The target is a PilT domain protein from the archaeon Metallosphaera. The binder, an antibody Fv, addressed a mostly helical site that combines hydrophobic side chains with charged patches.

Target sequence: MRVLLDTSFVLPVLGVEVKGTESSLERLSSHEVFFSEISMLEALWVLKKMSKSGTRVDMKRVKEGLLSLSGFKRVKTPLRVFYLARLNQDRHRDMIDLTLYFTALSLNMKFLTLDKELERIDDKGVIIHDLPP

Starting design: VH: QVQLQQSGAEVKKPGSSVKVSCKASGGSFRSAVISWVRQAPGQGLEWMGGIDPILGTANYAQKFQGRVTITADESTSTAYMELSSLRSEDTAVYYCAQRFSFLRFFLYWGKGTLVTVSS VL: SYVLTQPPSASGTPGQRVAISCSGSNSNDGDHPIHWYQQLPGAAPKLLIYSNKIRRSGVPDRFSGSNSGTSASLAISRLQSEDEADYYCAAYDDSTDSHVFGGGTKVTVL

Structure prediction before any mutation:
């Protein structure tokens, strides 16, 4: 399966636990896994927020995670996707989720996310919440 | 799914070397760390070392430093473990095992390669 | 050097509960999560439980993991004859980037 990870599935690769991702993480090797630099930027904001709140960020695990991500495929979001995300802004509040969703749709990928509210706009059925065995 | 296919059993004399192969299929070799774990007859599991294919570097257990060499060939999705200066106590089943570098546990194991060291 | 200690054996009758302990050799900032492998006779090890208590997909729910302090435990409830195997705890030592295995516990179903 060709699958684009949302940020919630990138964060555990960088050493940040996210409940509900565990079974998908053990199945990544059975699929063609993609990630976006948009998720990398969002992950940086999460790490910054953790540091400001006094939560330890394990930079050794962040470094190992970045190296692991280099073994996955990086997507380039087509410019028209940003236009589609803007046009659909009133259907979902999270612009990053919208942009990643339309990236997956335009590149013929499934979109792996914990966000169940996105299902309201998913006419093509590209959203999944867990990787199959 | 992911499968790790190891080379066949070997009989070696003391002082020689052995090279065991581990071919990965059904998954991504590039993002996977391949480790080697041995088990002497009637004994427990002992980690020997592993290789991160992205870094291209191997990490070894101190006990085996200087005798073990672990390499990888990305074009064939195959990892190798070579153990030199063999002794009778090196008689064991040698397993390859696979994980992602961000995981701290092995998801997949080969079936093992018996190496017998005898005169 | 980090060492994991297990009892060499444990036993039970079918339907009973068996527990296996795994103790670390020191108390760092606590955090060597324990993983559990099953090795059936003549077979390669396979992962059962990781990060103390997360069951691998497809592993029966009668296998469970727990931890307290520097110790972890694997419990097998409703013991079955096919559970007769060797069980290894394992951890990753971040200071040496190495994997450590316990000595193994042979579970016998009486």
């Amino acid at each position: 399966m060709r699958v684009l990870l949302d940020t919630s599935f990138v964060l555990p690769v960088l050493g940040v636990e996210v409940k509900g991702t565990e079974s998908s993480l053990e199945r990544l090797s059975s699929h063609e896994v993609f990630f976006s630099e948009i998720s990398m930027l969002e992950a940086l904001w999460v790490l910054k927020k953790m540091s400001k709140s006094g939560t330890r960020v394990d930079m050794k695990r962040v470094k190992e995670g970045l190296l692991s991500l280099s073994g996955f495929k990086r997507v380039k979001t087509p410019l028209r996707v940003f236009y589609l995300a803007r046009l659909n802004q009133d259907r979902h509040r999270d612009m990053i989720d919208l942009t990643l969703y339309f990236t997956a749709l335009s590149l013929n990928m499934k979109f792996l996310t914990l966000d169940k509210e996105l299902e309201r706009i998913d006419d093509k059925g590209v959203i999944i919440h867990d990787l199959p065995p | 799914q992911v499968q790790l296919q190891q080379s066949g059993a070997e009989v070696k004399k003391p002082g020689s070397s052995v090279k065991v192969s581990c071919k990965a299929s059904g998954g991504s070799f590039r993002s996977a760390v391949i480790s080697w774990v041995r088990q002497a007859p009637g004994q427990g599991l002992e980690w020997m070392g592993g290789i991160d294919p992205i870094l291209g570097t191997a990490n070894y257990a101190q006990k085996f430093q200087g005798r073990v060499t672990i390499t990888a060939d990305e074009s064939t999705s195959t990892a190798y473990m070579e153990l030199s200066s063999l002794r009778s106590e090196d008689t064991a089943v040698y397993y390859c095992a696979q994980r992602f570098s961000f995981l701290r546990f092995f998801l997949y194991w080969g079936k093992g390669t018996l190496v017998t060291v005898s005169s | 050097s980090y060492v994991l200690t297990q009892p060499p054996s444990a036993s039970g009758t079918p339907g009973q509960r068996v527990a296996i302990s795994c103790s670390g050799s020191n108390s760092n900032d606590g955090d060597h999560p324990i993983h559990w492998y099953q090795q059936l006779p003549g077979a390669a090890p396979k992962l059962l439980i990781y990060s103390n208590k997360i069951r691998r997909s497809g592993v029966p729910d009668r296998f469970s993991g727990s931890n307290s302090g520097t110790s972890a435990s694997l419990a097998i409830s409703r013991l079955q004859s096919e559970d007769e195997a060797d069980y290894y705890c394992a951890a990753y030592d971040d200071s040496t980037d190495s994997h450590v295995f316990g000595g193994g516990t042979k579970v016998t179903v009486l």

Residues are numbered sequentially along each chain, not by an antibody scheme. All structures and outcomes here were predicted, and none was measured.

The site centred on target E22–H31 and K60–F72, with P12, V13 and P133 alongside. At the start, heavy-chain CDR-H3 reached across both stretches, while light-chain CDR-L2 faced target E22, E26 and R27, and CDR-L3 faced target K60. Each round was built on the working design, the best so far, and compared with it.

## Round 1: heavy-chain S28T and L103M

S28T in CDR-H1 and L103M in CDR-H3 together made the modelled interaction stronger. Serine had only grazed target S29 and G71, whereas threonine rested against S29 and formed a backbone-to-backbone hydrogen bond with it. Leucine had lacked a stable partner, but the longer, flexible methionine reached target L25. Either change could explain the gain, and both entered the working design.

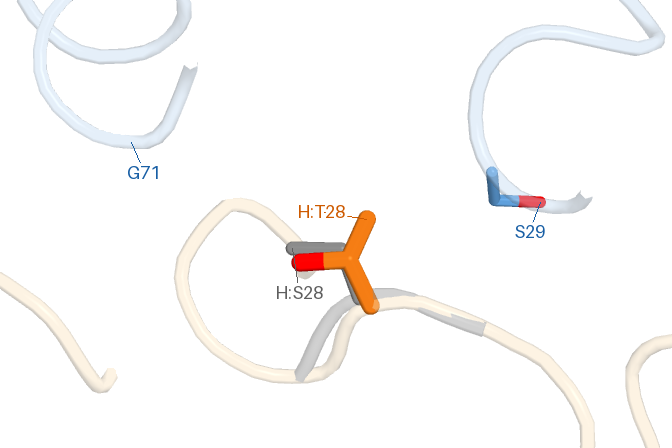
Heavy-chain S28T beside target S29 and G71, with the old side chain gray, the new one orange and target residues blue. Here and below, any dashes link polar atoms that lie close in one sampled model; only those that persist from model to model count as bonds in the text.

## Round 2: heavy-chain S31N

With S31N in CDR-H1, the design was more likely to bind, by the model. Serine had lain against target G71 and F72. Asparagine kept the G71 contact and hydrogen-bonded to the backbone of target S68, while heavy-chain R30 also settled against G71. The longer amide probably reached a backbone group that serine could not. N31 was carried forward.

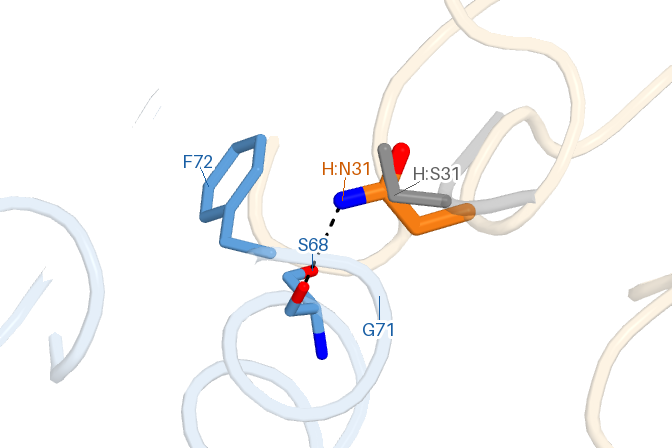
Heavy-chain S31N with target S68, G71 and F72.

## Round 3: heavy-chain L55I

L55I in CDR-H2 left the modelled interaction essentially unchanged. Both isomers leaned on target L67, suggesting that this hydrophobic contact tolerated either branching pattern. L55 stayed.

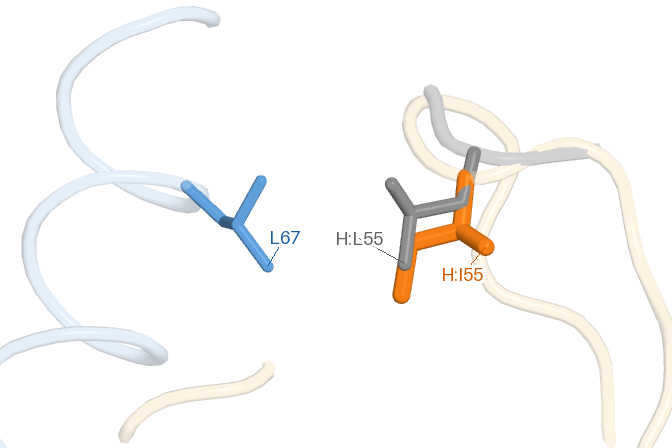
Heavy-chain L55I next to target L67.

## Round 4: heavy-chain I54A

After I54A in CDR-H2, predicted binding was about the same. Alanine gave up isoleucine's contact with target L67 and only brushed target S70, and heavy-chain T28 lost its backbone bond to target S29. Neither lost contact appeared essential, though the working design kept I54.

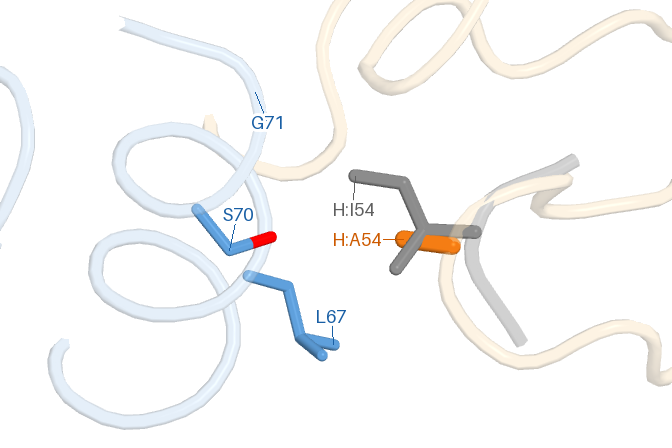
Heavy-chain I54A with target L67, S70 and G71.

## Round 5: heavy-chain R104K and light-chain Y92W

Pairing R104K in CDR-H3 with Y92W in CDR-L3 made no real difference in the model. Lysine preserved arginine's salt bridge with target E64 and remained near the like-charged R61, though no longer pressed against it. Tryptophan, like tyrosine, hardly met the target. Light-chain D94 gained a salt bridge with target R61, while heavy-chain S101 lost its hydrogen bonds, so gains and losses may have cancelled. Neither substitution was kept.

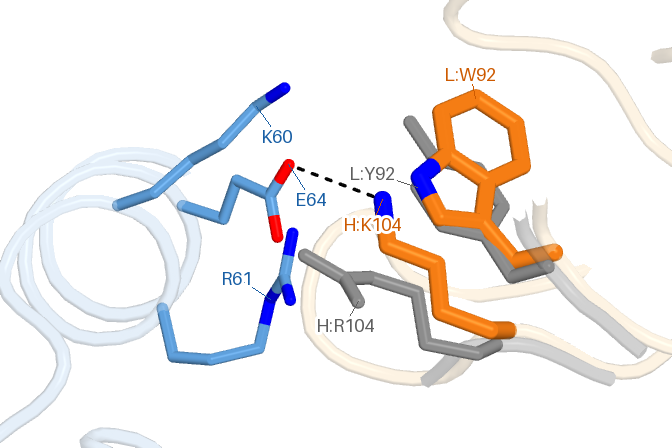
Heavy-chain R104K and light-chain Y92W with target K60, R61 and E64.

## Round 6: heavy-chain F100R

F100R in CDR-H3 weakened the modelled interaction. Phenylalanine had nestled against target L28, S29 and F72. Arginine still touched L28 and F72 and hydrogen-bonded to S29, but neighbouring contacts shifted, with heavy-chain N31 trading the backbone of target S68 for that of G71. A charged group probably suited this hydrophobic patch less well than a ring. F100 was retained.

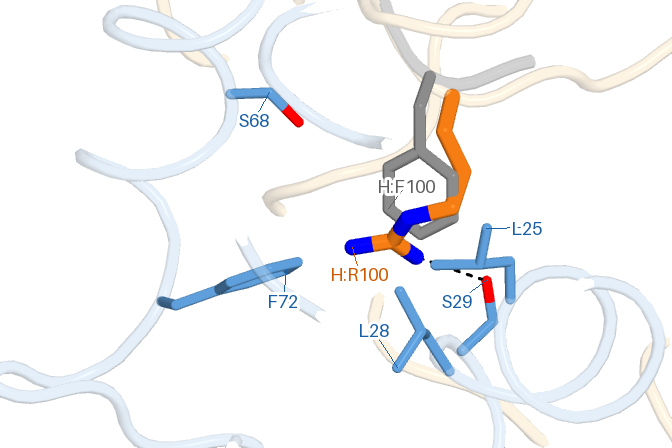
Heavy-chain F100R among target L25, L28, S29, S68 and F72.

## Round 7: heavy-chain M103V and light-chain Y92H

The combination of M103V in CDR-H3 and Y92H in CDR-L3 was far less likely to bind, by the model. Valine lost methionine's hold on target L25, and histidine lost tyrosine's faint contact with target K60 and E64. Heavy-chain F100 also slipped off target F72, and heavy-chain R30 off target G71. Valine's short reach is a plausible cause, but it was not tested alone. Both were dropped.

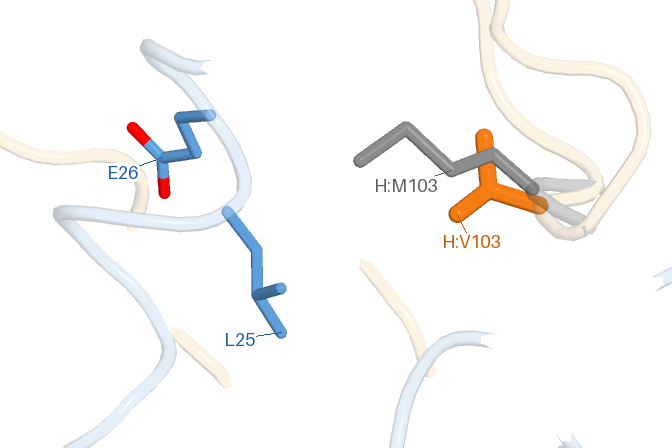
Heavy-chain M103V near target L25 and E26.

## Round 8: heavy-chain S101V

The model rated S101V in CDR-H3 about level with the working design. Serine had hydrogen-bonded to target S68 and the backbone of E64, while valine simply lay against E64. Those bonds therefore seemed replaceable by nonpolar contact. S101 remained.

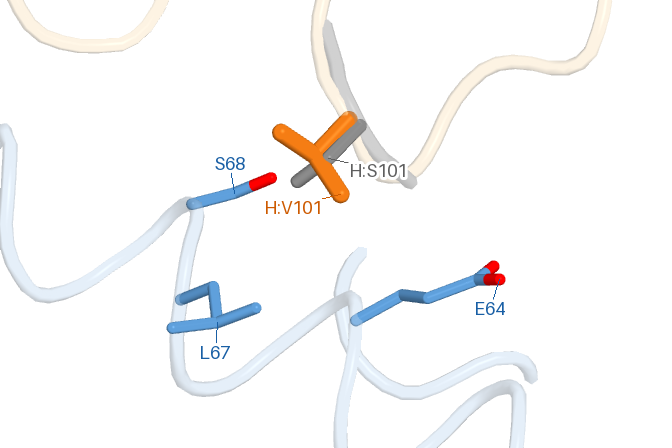
Heavy-chain S101V with target E64, L67 and S68.

## Round 9: heavy-chain F100L and light-chain R56G

The modelled interaction became much weaker with F100L in CDR-H3 and R56G in CDR-L2. Leucine held target L28 but lost the ring's contacts with S29 and F72. Glycine, like arginine, only skimmed target E26, yet the adjacent light-chain S57 switched its side-chain hydrogen bond from E26 to target R27. A poorly filled patch, a looser loop or both may have been responsible. Neither substitution was adopted.

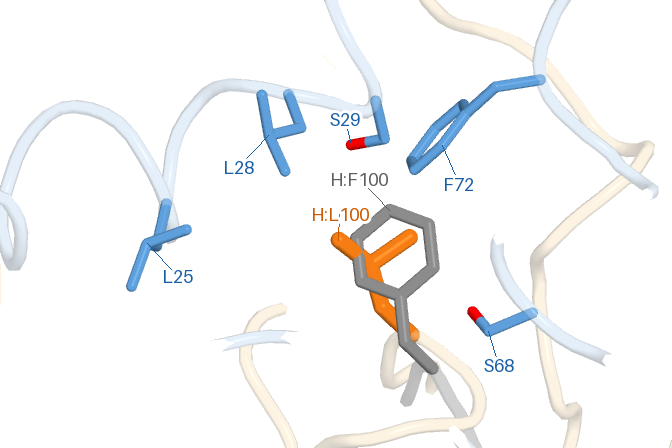
Heavy-chain F100L among target L25, L28, S29, S68 and F72.

## Round 10: heavy-chain D52E

D52E in CDR-H2 had little effect on predicted binding. Both acids made only glancing contact with target L67, so the extra length found no new partner. Heavy-chain S101 exchanged its hydrogen bonds for a resting contact with target E64. D52 stayed.

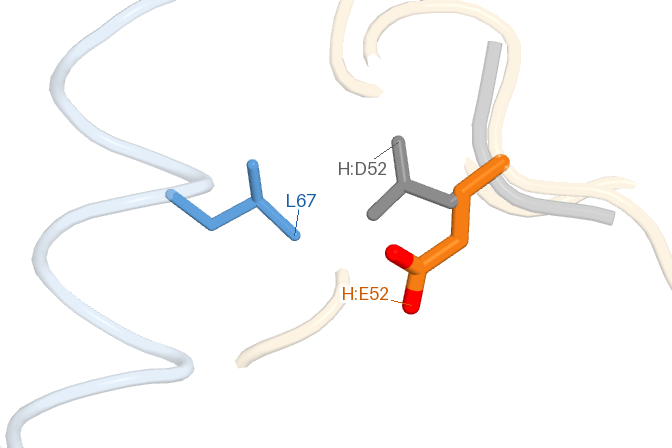
Heavy-chain D52E near target L67.

## Round 11: light-chain S57D

S57D in CDR-L2 made the design less likely to bind, by the model. Serine had hydrogen-bonded to target E26 through both backbone and side chain. Aspartate kept the backbone bond and formed a salt bridge with target R27, but lost the hydroxyl's bond. That loss, perhaps with repulsion from E26, apparently outweighed the new charge pair. S57 was kept.

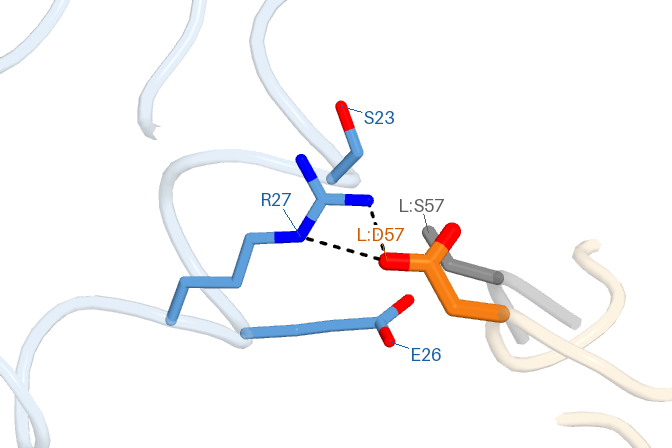
Light-chain S57D with target S23, E26 and R27.

## Round 12: heavy-chain S101H and light-chain S57R

Together, S101H in CDR-H3 and S57R in CDR-L2 gave a weaker modelled interaction. Histidine traded serine's hydrogen bonds for contact with target L67, and heavy-chain N31 lost its bond to target S68. Arginine reached a salt bridge with target D130 but lay against the like-charged R27 and, like aspartate, lacked the side-chain bond to E26. The two effects could not be separated, and both substitutions were discarded.

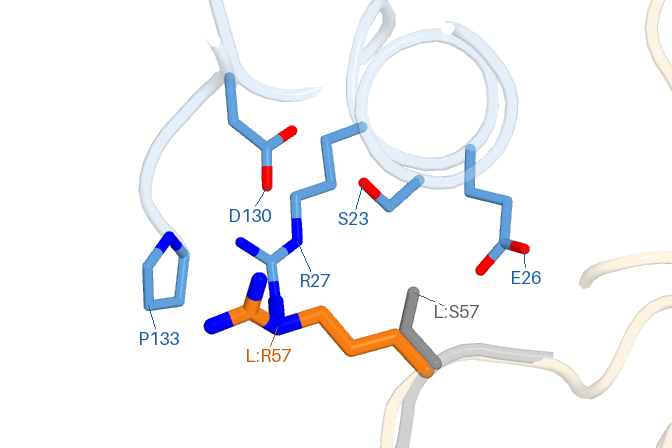
Light-chain S57R with target S23, E26, R27, D130 and P133.

## Round 13: heavy-chain F102V

Predicted binding fell sharply with F102V in CDR-H3. Phenylalanine had lain against target V13 and S68, with a backbone bond to S68. Valine touched target V13 and E64, and the backbone bond moved to R61. Heavy-chain R104 drew away from target K60 and R61, and light-chain D94 lost its backbone bond to K60. The large ring probably filled space that valine could not, helping to seat the neighbouring loops. F102 remained.

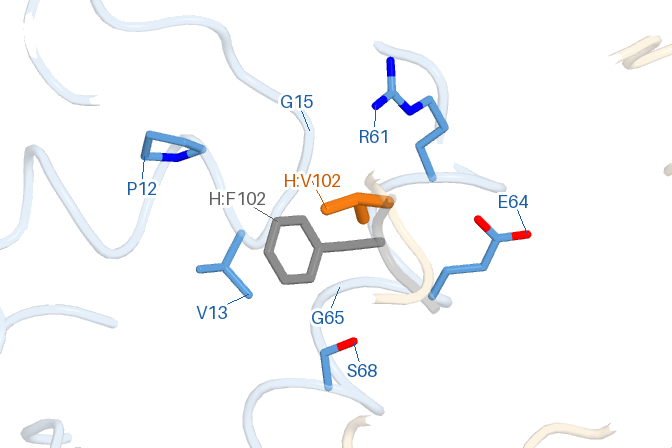
Heavy-chain F102V among target P12, V13, G15, R61, E64, G65 and S68.

## Round 14: light-chain D94E

With D94E in CDR-L3, the modelled interaction held steady. Glutamate reproduced aspartate's salt bridge and backbone bond with target K60, so either length seemed to serve. Heavy-chain F102 moved its backbone bond from target S68 to R61 at no evident cost. D94 was retained.

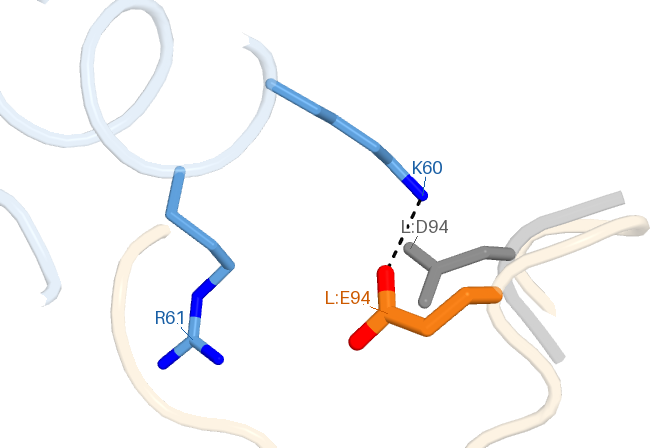
Light-chain D94E beside target K60 and R61.

## Round 15: heavy-chain P53V

P53V in CDR-H2 strengthened the modelled interaction. Neither proline nor valine touched the target consistently, so the contacts did not explain the gain. Removing proline's backbone constraint may have let the loop sit more comfortably. V53 joined the working design.

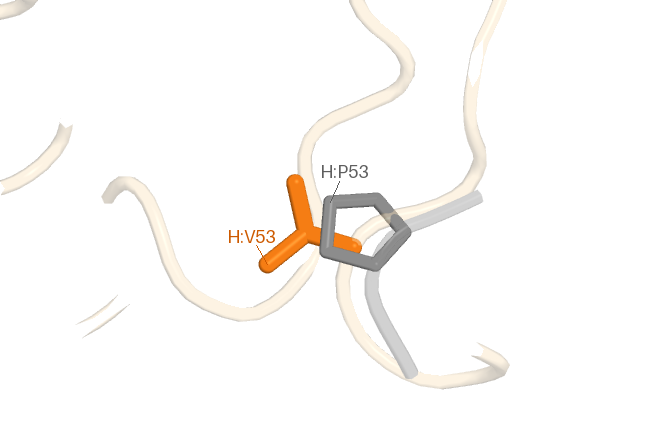
Close-up of heavy-chain P53V, with no target residue near enough to be drawn.

## Round 16: heavy-chain S101N

S101N in CDR-H3 was about as likely to bind as the working design, by the model. Asparagine kept a hydrogen bond to target S68 and rested against it, but lost serine's bond to the E64 backbone. As with valine, the position appeared tolerant. S101 stayed.

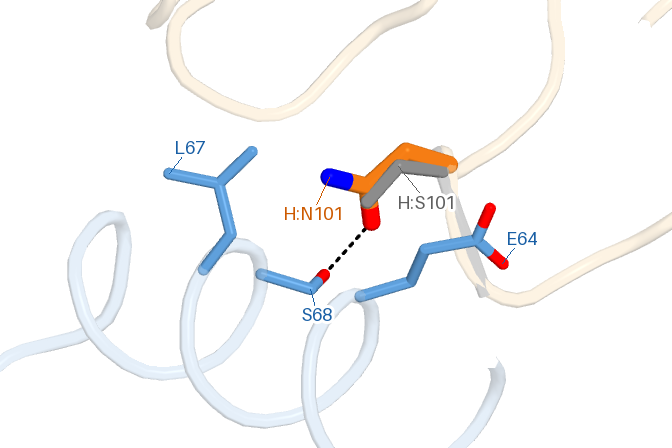
Heavy-chain S101N with target E64, L67 and S68.

## The resulting design

The best design overall came from round 15 and carried heavy-chain S28T, S31N, P53V and L103M, with the light chain unchanged. It was far more likely to bind than the starting design, by the model, and its interface was predicted with confidence.

Final design: VH: QVQLQQSGAEVKKPGSSVKVSCKASGGTFRNAVISWVRQAPGQGLEWMGGIDVILGTANYAQKFQGRVTITADESTSTAYMELSSLRSEDTAVYYCAQRFSFMRFFLYWGKGTLVTVSS VL: SYVLTQPPSASGTPGQRVAISCSGSNSNDGDHPIHWYQQLPGAAPKLLIYSNKIRRSGVPDRFSGSNSGTSASLAISRLQSEDEADYYCAAYDDSTDSHVFGGGTKVTVL

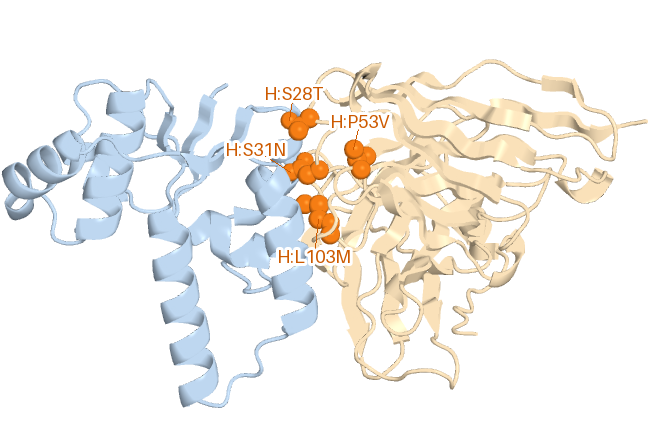
The whole final complex, with the target pale blue, the binder pale orange and side chains that differ from the start as orange spheres.

## What this target wants

The predictions favored a hydrophobic CDR-H3 core: aromatic rings at heavy-chain 100, against target L28 and F72, and at 102, against target V13, L28 and S68. Methionine at 103 reached target L25 and arrived with threonine at 28, so the two shared the credit. Heavy-chain asparagine at 31, bonded to the target S68 backbone, and valine at 53 each helped alone.

At the polar edges, the predictions favored light-chain S57 hydrogen-bonding to target E26. An acid at light-chain 94 paired with target K60, and a base at heavy-chain 104 with target E64, though neither charge was ever removed. Heavy-chain 52, 54 and 55 tolerated the changes tried, and 101 accepted valine or asparagine.

The predictions argued against arginine at heavy-chain 100, valine at 102 and aspartate at light-chain 57. Smaller side chains at heavy-chain 100 or 103 and arginine at light-chain 57 were also suspect, but were tested only in pairs. A new salt bridge or hydrogen bond did not by itself improve predicted binding.